Target, a bacterial polymerase nucleotidyl transferase domain-containing protein: MPVRSLNSSVLKWPDEKSVVNSLKEWVEEIAKSQRDIKKVGYFGSYSRGDWGVGSDLDVIIVMKNTAIPFDKRSEKWDLSKIPVPVDLLIYTEDEIEKMKNSNAKFYKIVEEEIKWIYP

Starting nanobody, numbered sequentially along the chain: QVQLQESGGGLVQAGGSLRLSCAASGSISSRYVMGWYRQAPGKEREFVAGITDEDIADYADSVKGRFTISRDNAKNTVYLQMNSLKPEDTAVYYCAVGKLLSFLALPIGSPGSLYWGQGTQVTVSS

Computed backbone of the complex, before any changes:
């Protein structure tokens, strides 16, 4: 748990190092059985460094493919090991390429912000 | 809770113009994208345009050069200037607000984590 200036439980929230280490450990476990995972990264306040009390970890997983509809993909993942709430988005490689081609400006913002921690 | 109110829809002849407005009320993050989707009868809802809090905008290919999106961050209001309208632009236009990646979820399905307005009808007659 990160300690802000007062070293009290009211001001503690997990820092980037703690959260990223937990994410790396989680990915290592998941990758043992999920061969289609190509990349895992985080973005948002933890990536920018402006996280604070109540911040979520924004996570992106890129898979080779999946038959699961986009809005159902995150339901199968147990993220309780991560010490903050997680906002998980899962895309296929083809979907990433489509975003890159159709929404280049938005995609560029995302690409510059994401910190990839897997493979 | 975020509430979105669209206005500015209506009936217009082909080649004409309309300006849509959407005011967001409630607590929204300043870093949210604001934008527009549309849905024609019998078709899936599709992205039209979106704009970040730093005025970076993206457009669907079908509207580039004809539509311009803008926002007033102080009023939490987004605008869509629609010029050179075609009958193919006829649809219900929905205001949307949320995280950037939720806007990028099109066309893989319904964008998650977006707040939606009630929609405003745009009808372009030939």
């Amino acid at each position: 748990m990160p300690v802000r200036s007062l070293n009290s439980s009211v001001l503690k929230w997990p820092d980037e190092k703690s959260v990223v280490n937990s994410l790396k450990e989680w990915v290592e476990e998941i990758a043992k059985s999920q061969r289609d995972i190509k990349k895992v990264g985080y973005f948002g306040s933890y990536s920018r460094g402006d996280w604070g009390v109540g911040s979520d970890l924004d996570v992106i997983i890129v898979m080779k493919n999946t038959a699961i509809p986009f809005d159902k993909r995150s339901e199968k993942w147990d993220l309780s090991k991560i010490p903050v709430p997680v906002d998980l988005l899962i895309y296929t490689e083809d979907e990433i390429e489509k975003m890159k081609n159709s929404n280049a400006k938005f995609y560029k913002i995302v690409e510059e912000e994401i910190k990839w921690i897997y493979p | 809770q975020v509430q979105l109110q669209e206005s500015g829809g209506g009936l217009v002849q082909a080649g004409g113009s309309l300006r849509l407005s959407c005011a967001a009320s409630g607590s929204i993050s300043s870093r949210y994208v604001m934008g527009w989707y549309r849905q024609a009868p019998g078709k899936e809802r599709e992205f039209v345009a979106g704009i970040t809090d730093e005025d970076i905008a993206d457009y669907a290919d079908s509207v580039k050069g004809r539509f311009t999106i803008s926002r007033d961050n102080a009023k939490n209001t987004v605008y869509l200037q629609m010029n050179s309208l075609k009958p193919e632009d006829t649809a219900v236009y929905y205001c949307a607000v949320g995280k950037l990646l939720s806007f990028l979820a099109l066309p893989i399905g319904s964008p998650g984590s977006l707040y939606w307005g009630q929609g405003t009808q745009v009808t372009v007659s030939s």

All structures and binding effects here were computed rather than measured, so even the plausible ones remain predictions.

## Step 1: positions 58 and 100

Combining p.Asp58Glu in CDR2 with p.Leu100Phe in CDR3 was predicted to impair binding severely. The binder's Asp58 had hydrogen-bonded to the backbone of target Lys105 and Phe106, while its Leu100 lay against target Phe106, Ile109 and Val110, a hydrophobic helix face. The variant could not be docked reliably. Either larger side chain might have spoiled a close fit, and the starting design remained the incumbent.

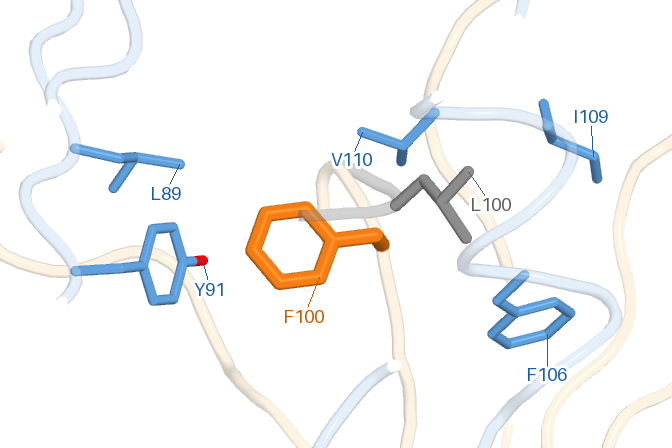
The p.Leu100Phe swap on the earlier pose near target Phe106, Ile109 and Val110, with the old side chain gray, the new one orange and target residues blue. Throughout, dashed lines are the polar contacts of just the one model drawn; a bond that most other predictions lack is treated as absent in the text.

## Step 2: positions 50 and 100

With p.Gly50Ala in CDR2 and p.Leu100Asn, the modelled interaction got much weaker, and both swaps were dropped. No dependable pose emerged. A polar amide would be a poor match for Leu100's greasy surroundings, though adding a methyl where Gly50 had grazed target Phe106 may also have mattered.

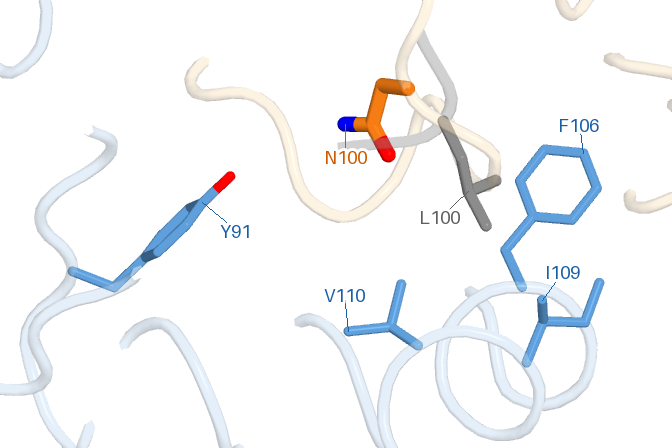
The p.Leu100Asn swap, overlaid on the earlier pose beside target Phe106, Ile109 and Val110.

## Step 3: positions 99 and 104

The CDR3 pair p.Lys99Gln and p.Leu104Val was predicted to be damaging and was not kept. The binder's Lys99 had formed salt bridges with the target's Asp58 and Asp87, and Leu104 had rested on target Met99, Asn103 and Phe106. The variant's placement was uncertain, but glutamine lacks the charge and valine has less reach, so either could explain the loss.

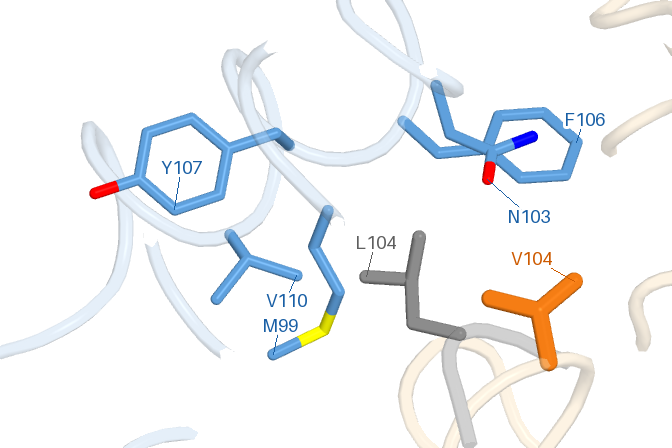
The p.Leu104Val swap on the earlier pose, with target Met99, Asn103 and Phe106.

## Step 4: positions 104 and 108

Together, p.Leu104Tyr and p.Ile108Leu in CDR3 were predicted to be tolerated, with little change in binding. Tyr104 still met target Met99 and Asn103, traded Phe106 for Tyr107, and hydrogen-bonded to the Asn103 backbone. Ile108 had lacked a consistent partner, whereas Leu108 reached target Phe70, Tyr91 and Glu95. The new contacts brought no net gain, so the incumbent stood.

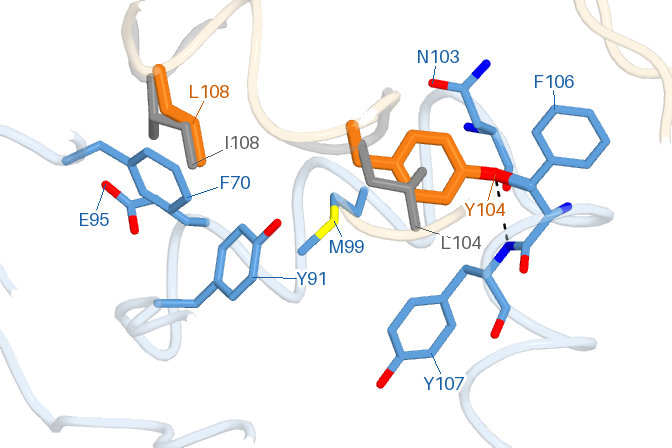
The p.Leu104Tyr and p.Ile108Leu swaps among target Phe70, Tyr91, Glu95, Met99, Asn103 and Tyr107.

## Step 5: positions 58 and 110

The swaps p.Asp58Asn and p.Ser110Leu, the latter in CDR3, were predicted to improve binding and became part of the incumbent. Asn58 gave up aspartate's bonds to the target backbone but stayed against Phe106 and hydrogen-bonded to Asn103; unlike a carboxylate, an amide can donate as well as accept. Ser110 had only brushed target Phe70, while Leu110 covered Phe70, Tyr91 and Glu95, plausibly burying more aromatic surface.

Elsewhere, the binder's Ala57 gained a backbone hydrogen bond to target Lys105, Leu104 reached Tyr107, and Ile108 met Lys98. Neither swap could claim the gain alone.

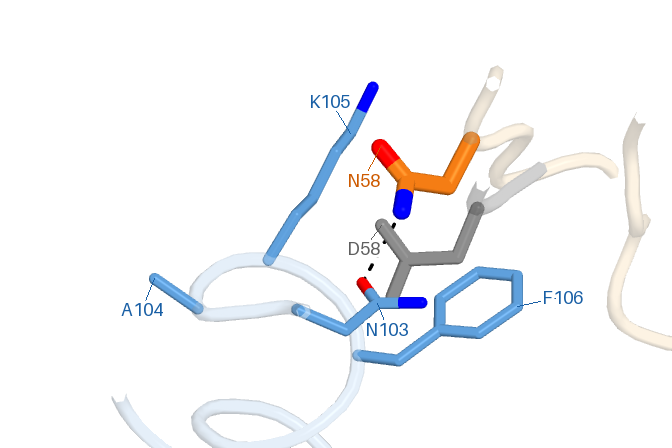
The p.Asp58Asn swap beside target Asn103, Lys105 and Phe106.

## Step 6: positions 57 and 101

After p.Ala57Val in CDR2 and p.Leu101Phe in CDR3, the modelled interaction got stronger, and both were carried forward. Leu101 had nestled among target Phe43, Leu89, Tyr91 and Val110. Phe101 kept those neighbours and added Ile60 and Met99, suggesting that this hydrophobic pocket had room for a ring.

Val57 only skimmed target Lys105 and Phe106, without alanine's backbone bond, and the binder's Ala105 lost contact with target Tyr91. Better pocket filling seemed the likelier benefit, though it was not tested alone.

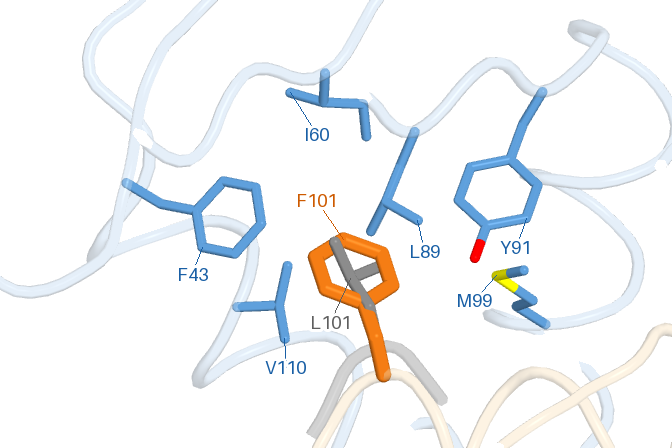
The p.Leu101Phe swap amid target Phe43, Ile60, Leu89, Tyr91, Met99 and Val110.

## Step 7: positions 58 and 110

Introducing p.Asn58Gln and p.Leu110Lys was predicted to be highly damaging, so the incumbent stayed. The variant had no trustworthy pose. Glutamine may have been too long for Asn58's hydrogen bond to target Asn103, and lysine would bring a charge to the rings of target Phe70 and Tyr91, a cost that nearby Glu95 might not repay.

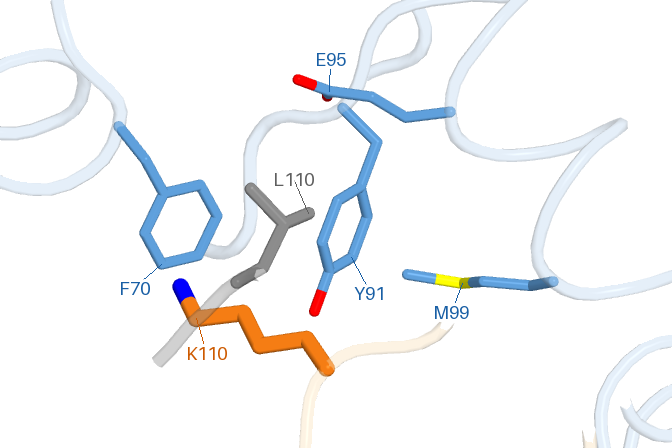
The p.Leu110Lys swap, superimposed on the earlier pose near target Phe70, Tyr91 and Glu95.

## Step 8: positions 58 and 111

The reversion p.Asn58Asp, with p.Pro111Leu in CDR3, made the modelled interaction far weaker and was discarded. The binder's Asp58 touched target Lys105 and Phe106 but lost the hydrogen bond to Asn103. Pro111 had sat against target Phe70, which Leu111 hardly reached. Proline's rigidity may also have supported the loop, so the loss could not be pinned on aspartate.

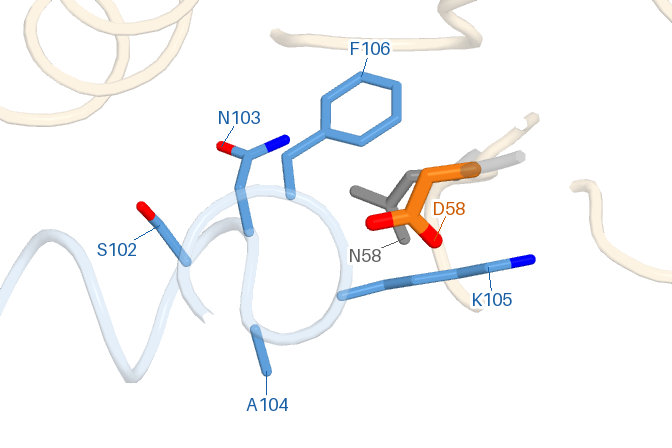
The p.Asn58Asp swap with target Asn103, Lys105 and Phe106.

## Step 9: positions 57 and 100

Pairing p.Val57Phe with p.Leu100Phe was predicted to impair binding sharply, and neither was retained. No convincing complex was obtained. Phe100 had now appeared in this kind of failure with different partner swaps, hinting that a ring fitted poorly against target Phe106, Ile109 and Val110. Extra bulk at Val57, on the interface's edge, remained another possible cause.

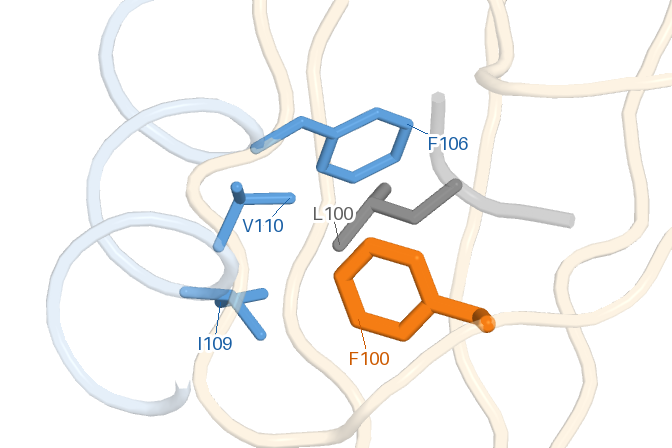
The p.Leu100Phe swap placed on the earlier pose by target Phe106, Ile109 and Val110.

## Step 10: positions 56 and 110

The modelled interaction weakened greatly with p.Ile56Tyr in CDR2 and p.Leu110Ile, leaving the incumbent in place. Tyr56 leaned on target Ile109 as isoleucine had. Ile110 kept target Phe70 and Glu95 but lost Tyr91, perhaps because it branches closer to the backbone than leucine. The binder's Phe101 gained target Ile114, but Leu100 came away from Phe106 and Ile109, so the damage may have spread beyond the swapped sites.

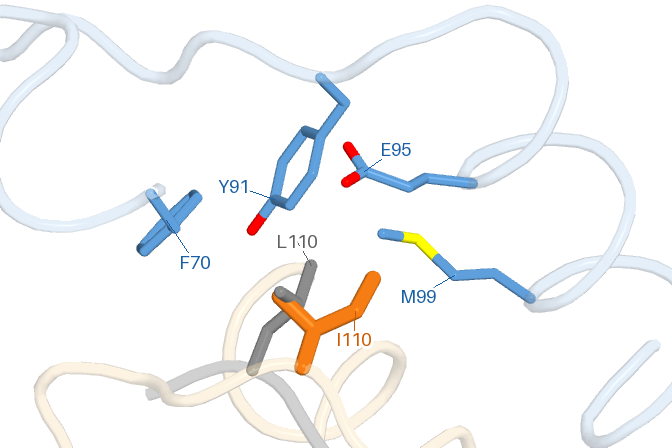
The p.Leu110Ile swap near target Phe70, Tyr91 and Glu95.

## Step 11: positions 101 and 110

The combination of p.Phe101Leu and p.Leu110Gly was predicted to be very damaging and was set aside. Its binding mode was unresolved. Leu101 had occupied the target's pocket in earlier designs, which cast suspicion on Gly110 or on the pairing. Glycine would leave target Phe70 and Tyr91 without a side chain to cover them and could loosen the loop.

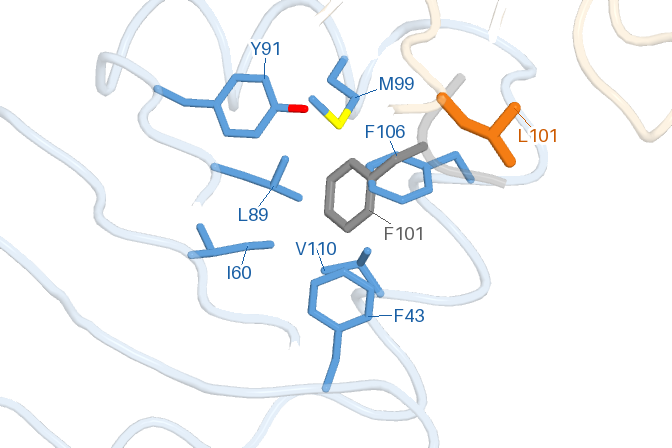
The p.Phe101Leu swap with target Phe43, Ile60, Leu89, Tyr91, Met99 and Val110.

## Step 12: positions 100 and 104

Predicted binding was badly impaired by p.Leu100Tyr plus p.Leu104Ser, and the incumbent held. The leucines had shared target Phe106 and Val110, with Leu104 also spanning Met99, Asn103 and Tyr107. Without a reliable pose, I could only infer that tyrosine crowded the helix, that serine left hydrophobic surface bare, or both.

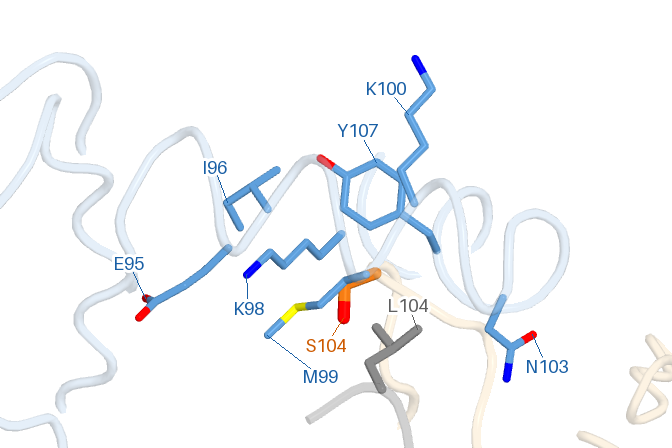
The p.Leu104Ser swap, laid onto the earlier pose near target Met99, Asn103 and Tyr107.

## Step 13: positions 106 and 107

In CDR3, p.Leu106Val and p.Pro107Gly were predicted to be advantageous, giving a new incumbent. Their own contacts did not explain it: neither leucine nor valine engaged the target steadily, and glycine, like proline, just grazed target Ser102. A more flexible loop may have settled differently. The binder's Phe101 gained target Ile114, although that contact had also accompanied the loss in step 10.

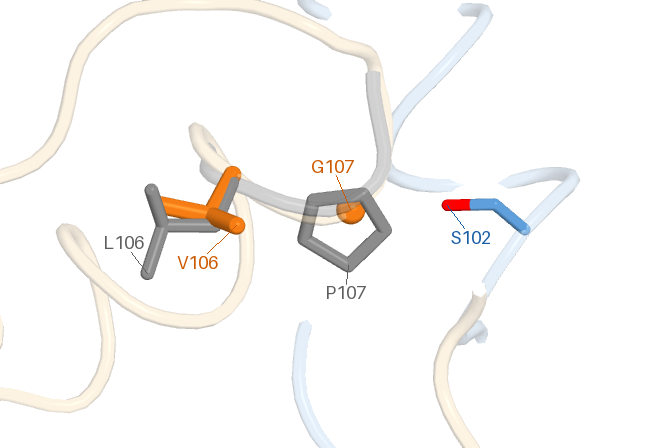
The p.Pro107Gly and p.Leu106Val swaps, shown with target Ser102.

## Step 14: positions 50 and 104

With p.Gly50Lys and p.Leu104Gln, the modelled interaction became considerably weaker, and the pair was rejected. Lys50 found no stable partner, and Gln104 kept only target Phe106 from leucine's broad patch, as might be expected of a polar replacement.

The pose also moved. The binder's Val33 and Thr52 left target Phe106, and Arg31 left Arg48. New contacts from Ile108 to target Phe106, and from Leu110 to Lys98 and Met99, evidently did not compensate.

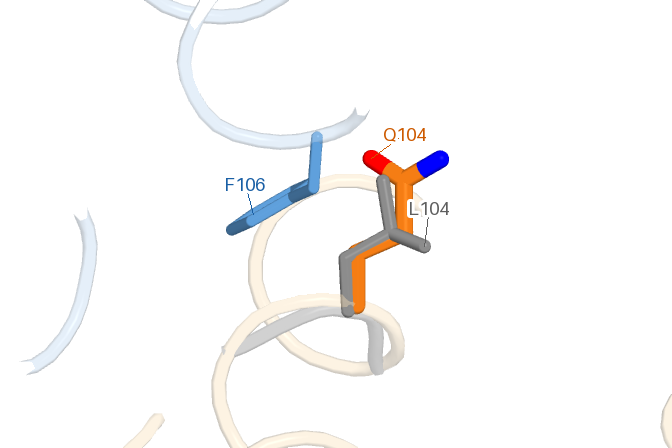
The p.Leu104Gln swap beside target Phe106, with the old binder laid onto the new pose.

## Step 15: positions 52 and 101

Finally, p.Thr52Glu in CDR2 and p.Phe101Val were predicted to impair binding heavily, and both were dropped. The variant could not be placed with confidence. Glutamate would put a charge where Thr52 had met the ring of target Phe106, and valine was probably too small for the pocket that Phe101 had filled.

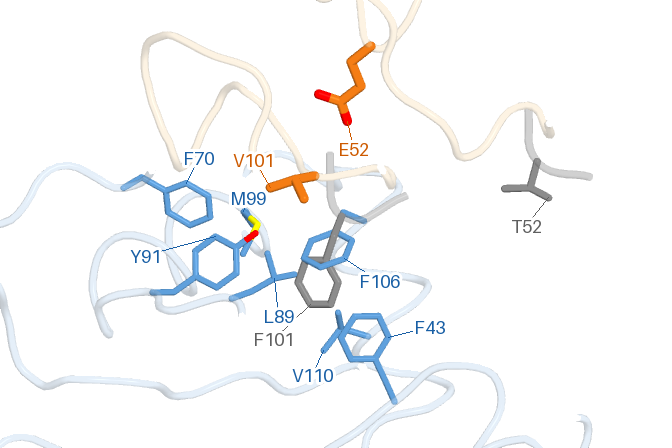
The p.Phe101Val and p.Thr52Glu swaps, with target Phe43, Leu89, Tyr91, Phe106 and Val110.

## What the predictions favored

The best design was the incumbent from step 13, carrying p.Ala57Val, p.Asp58Asn, p.Leu101Phe, p.Leu106Val, p.Pro107Gly and p.Ser110Leu. It had a confidently modelled interface and was predicted to bind far better than the start.

Final sequence: QVQLQESGGGLVQAGGSLRLSCAASGSISSRYVMGWYRQAPGKEREFVAGITDEDIVNYADSVKGRFTISRDNAKNTVYLQMNSLKPEDTAVYYCAVGKLFSFLAVGIGLPGSLYWGQGTQVTVSS

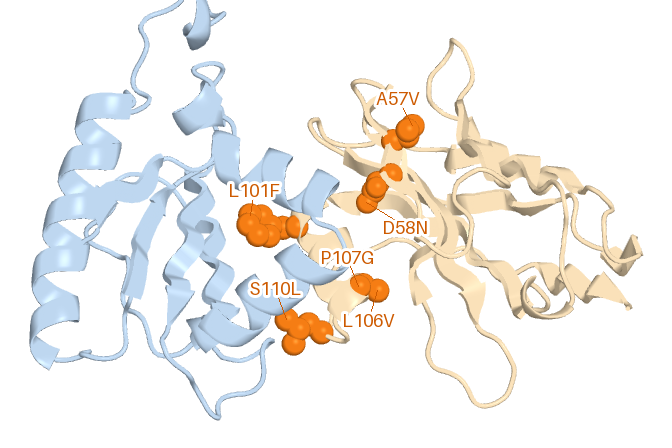
The whole final complex, with the target pale blue, the binder pale orange and side chains that differ from the start as orange spheres.

The predictions favored a hydrophobic CDR3 shaped to each site: Phe101 in the pocket around target Phe43, Ile60, Leu89 and Tyr91; Leu100 against target Phe106, Ile109 and Val110; and Leu110 with Pro111 over target Phe70. Binder position 104 suited a sizeable side chain near target Met99 and Tyr107, with leucine retained and tyrosine tolerated. The binder's Val33, Thr52 and Asn58 gathered around target Phe106, with the short, neutral Asn58 hydrogen-bonding to Asn103. Smaller residues at binder positions 106 and 107 helped as a pair, while Lys99's early salt bridges did not feature in the final interface.

Because swaps always came in pairs, the warnings applied to combinations. The predictions argued against designs with aromatic or polar residues at binder position 100, valine at 101, small residues or glutamine at 104, and lysine, glycine or isoleucine at 110. They also disfavored those that lengthened position 58, enlarged Gly50 or put a charge at 52, all next to the target's Phe106.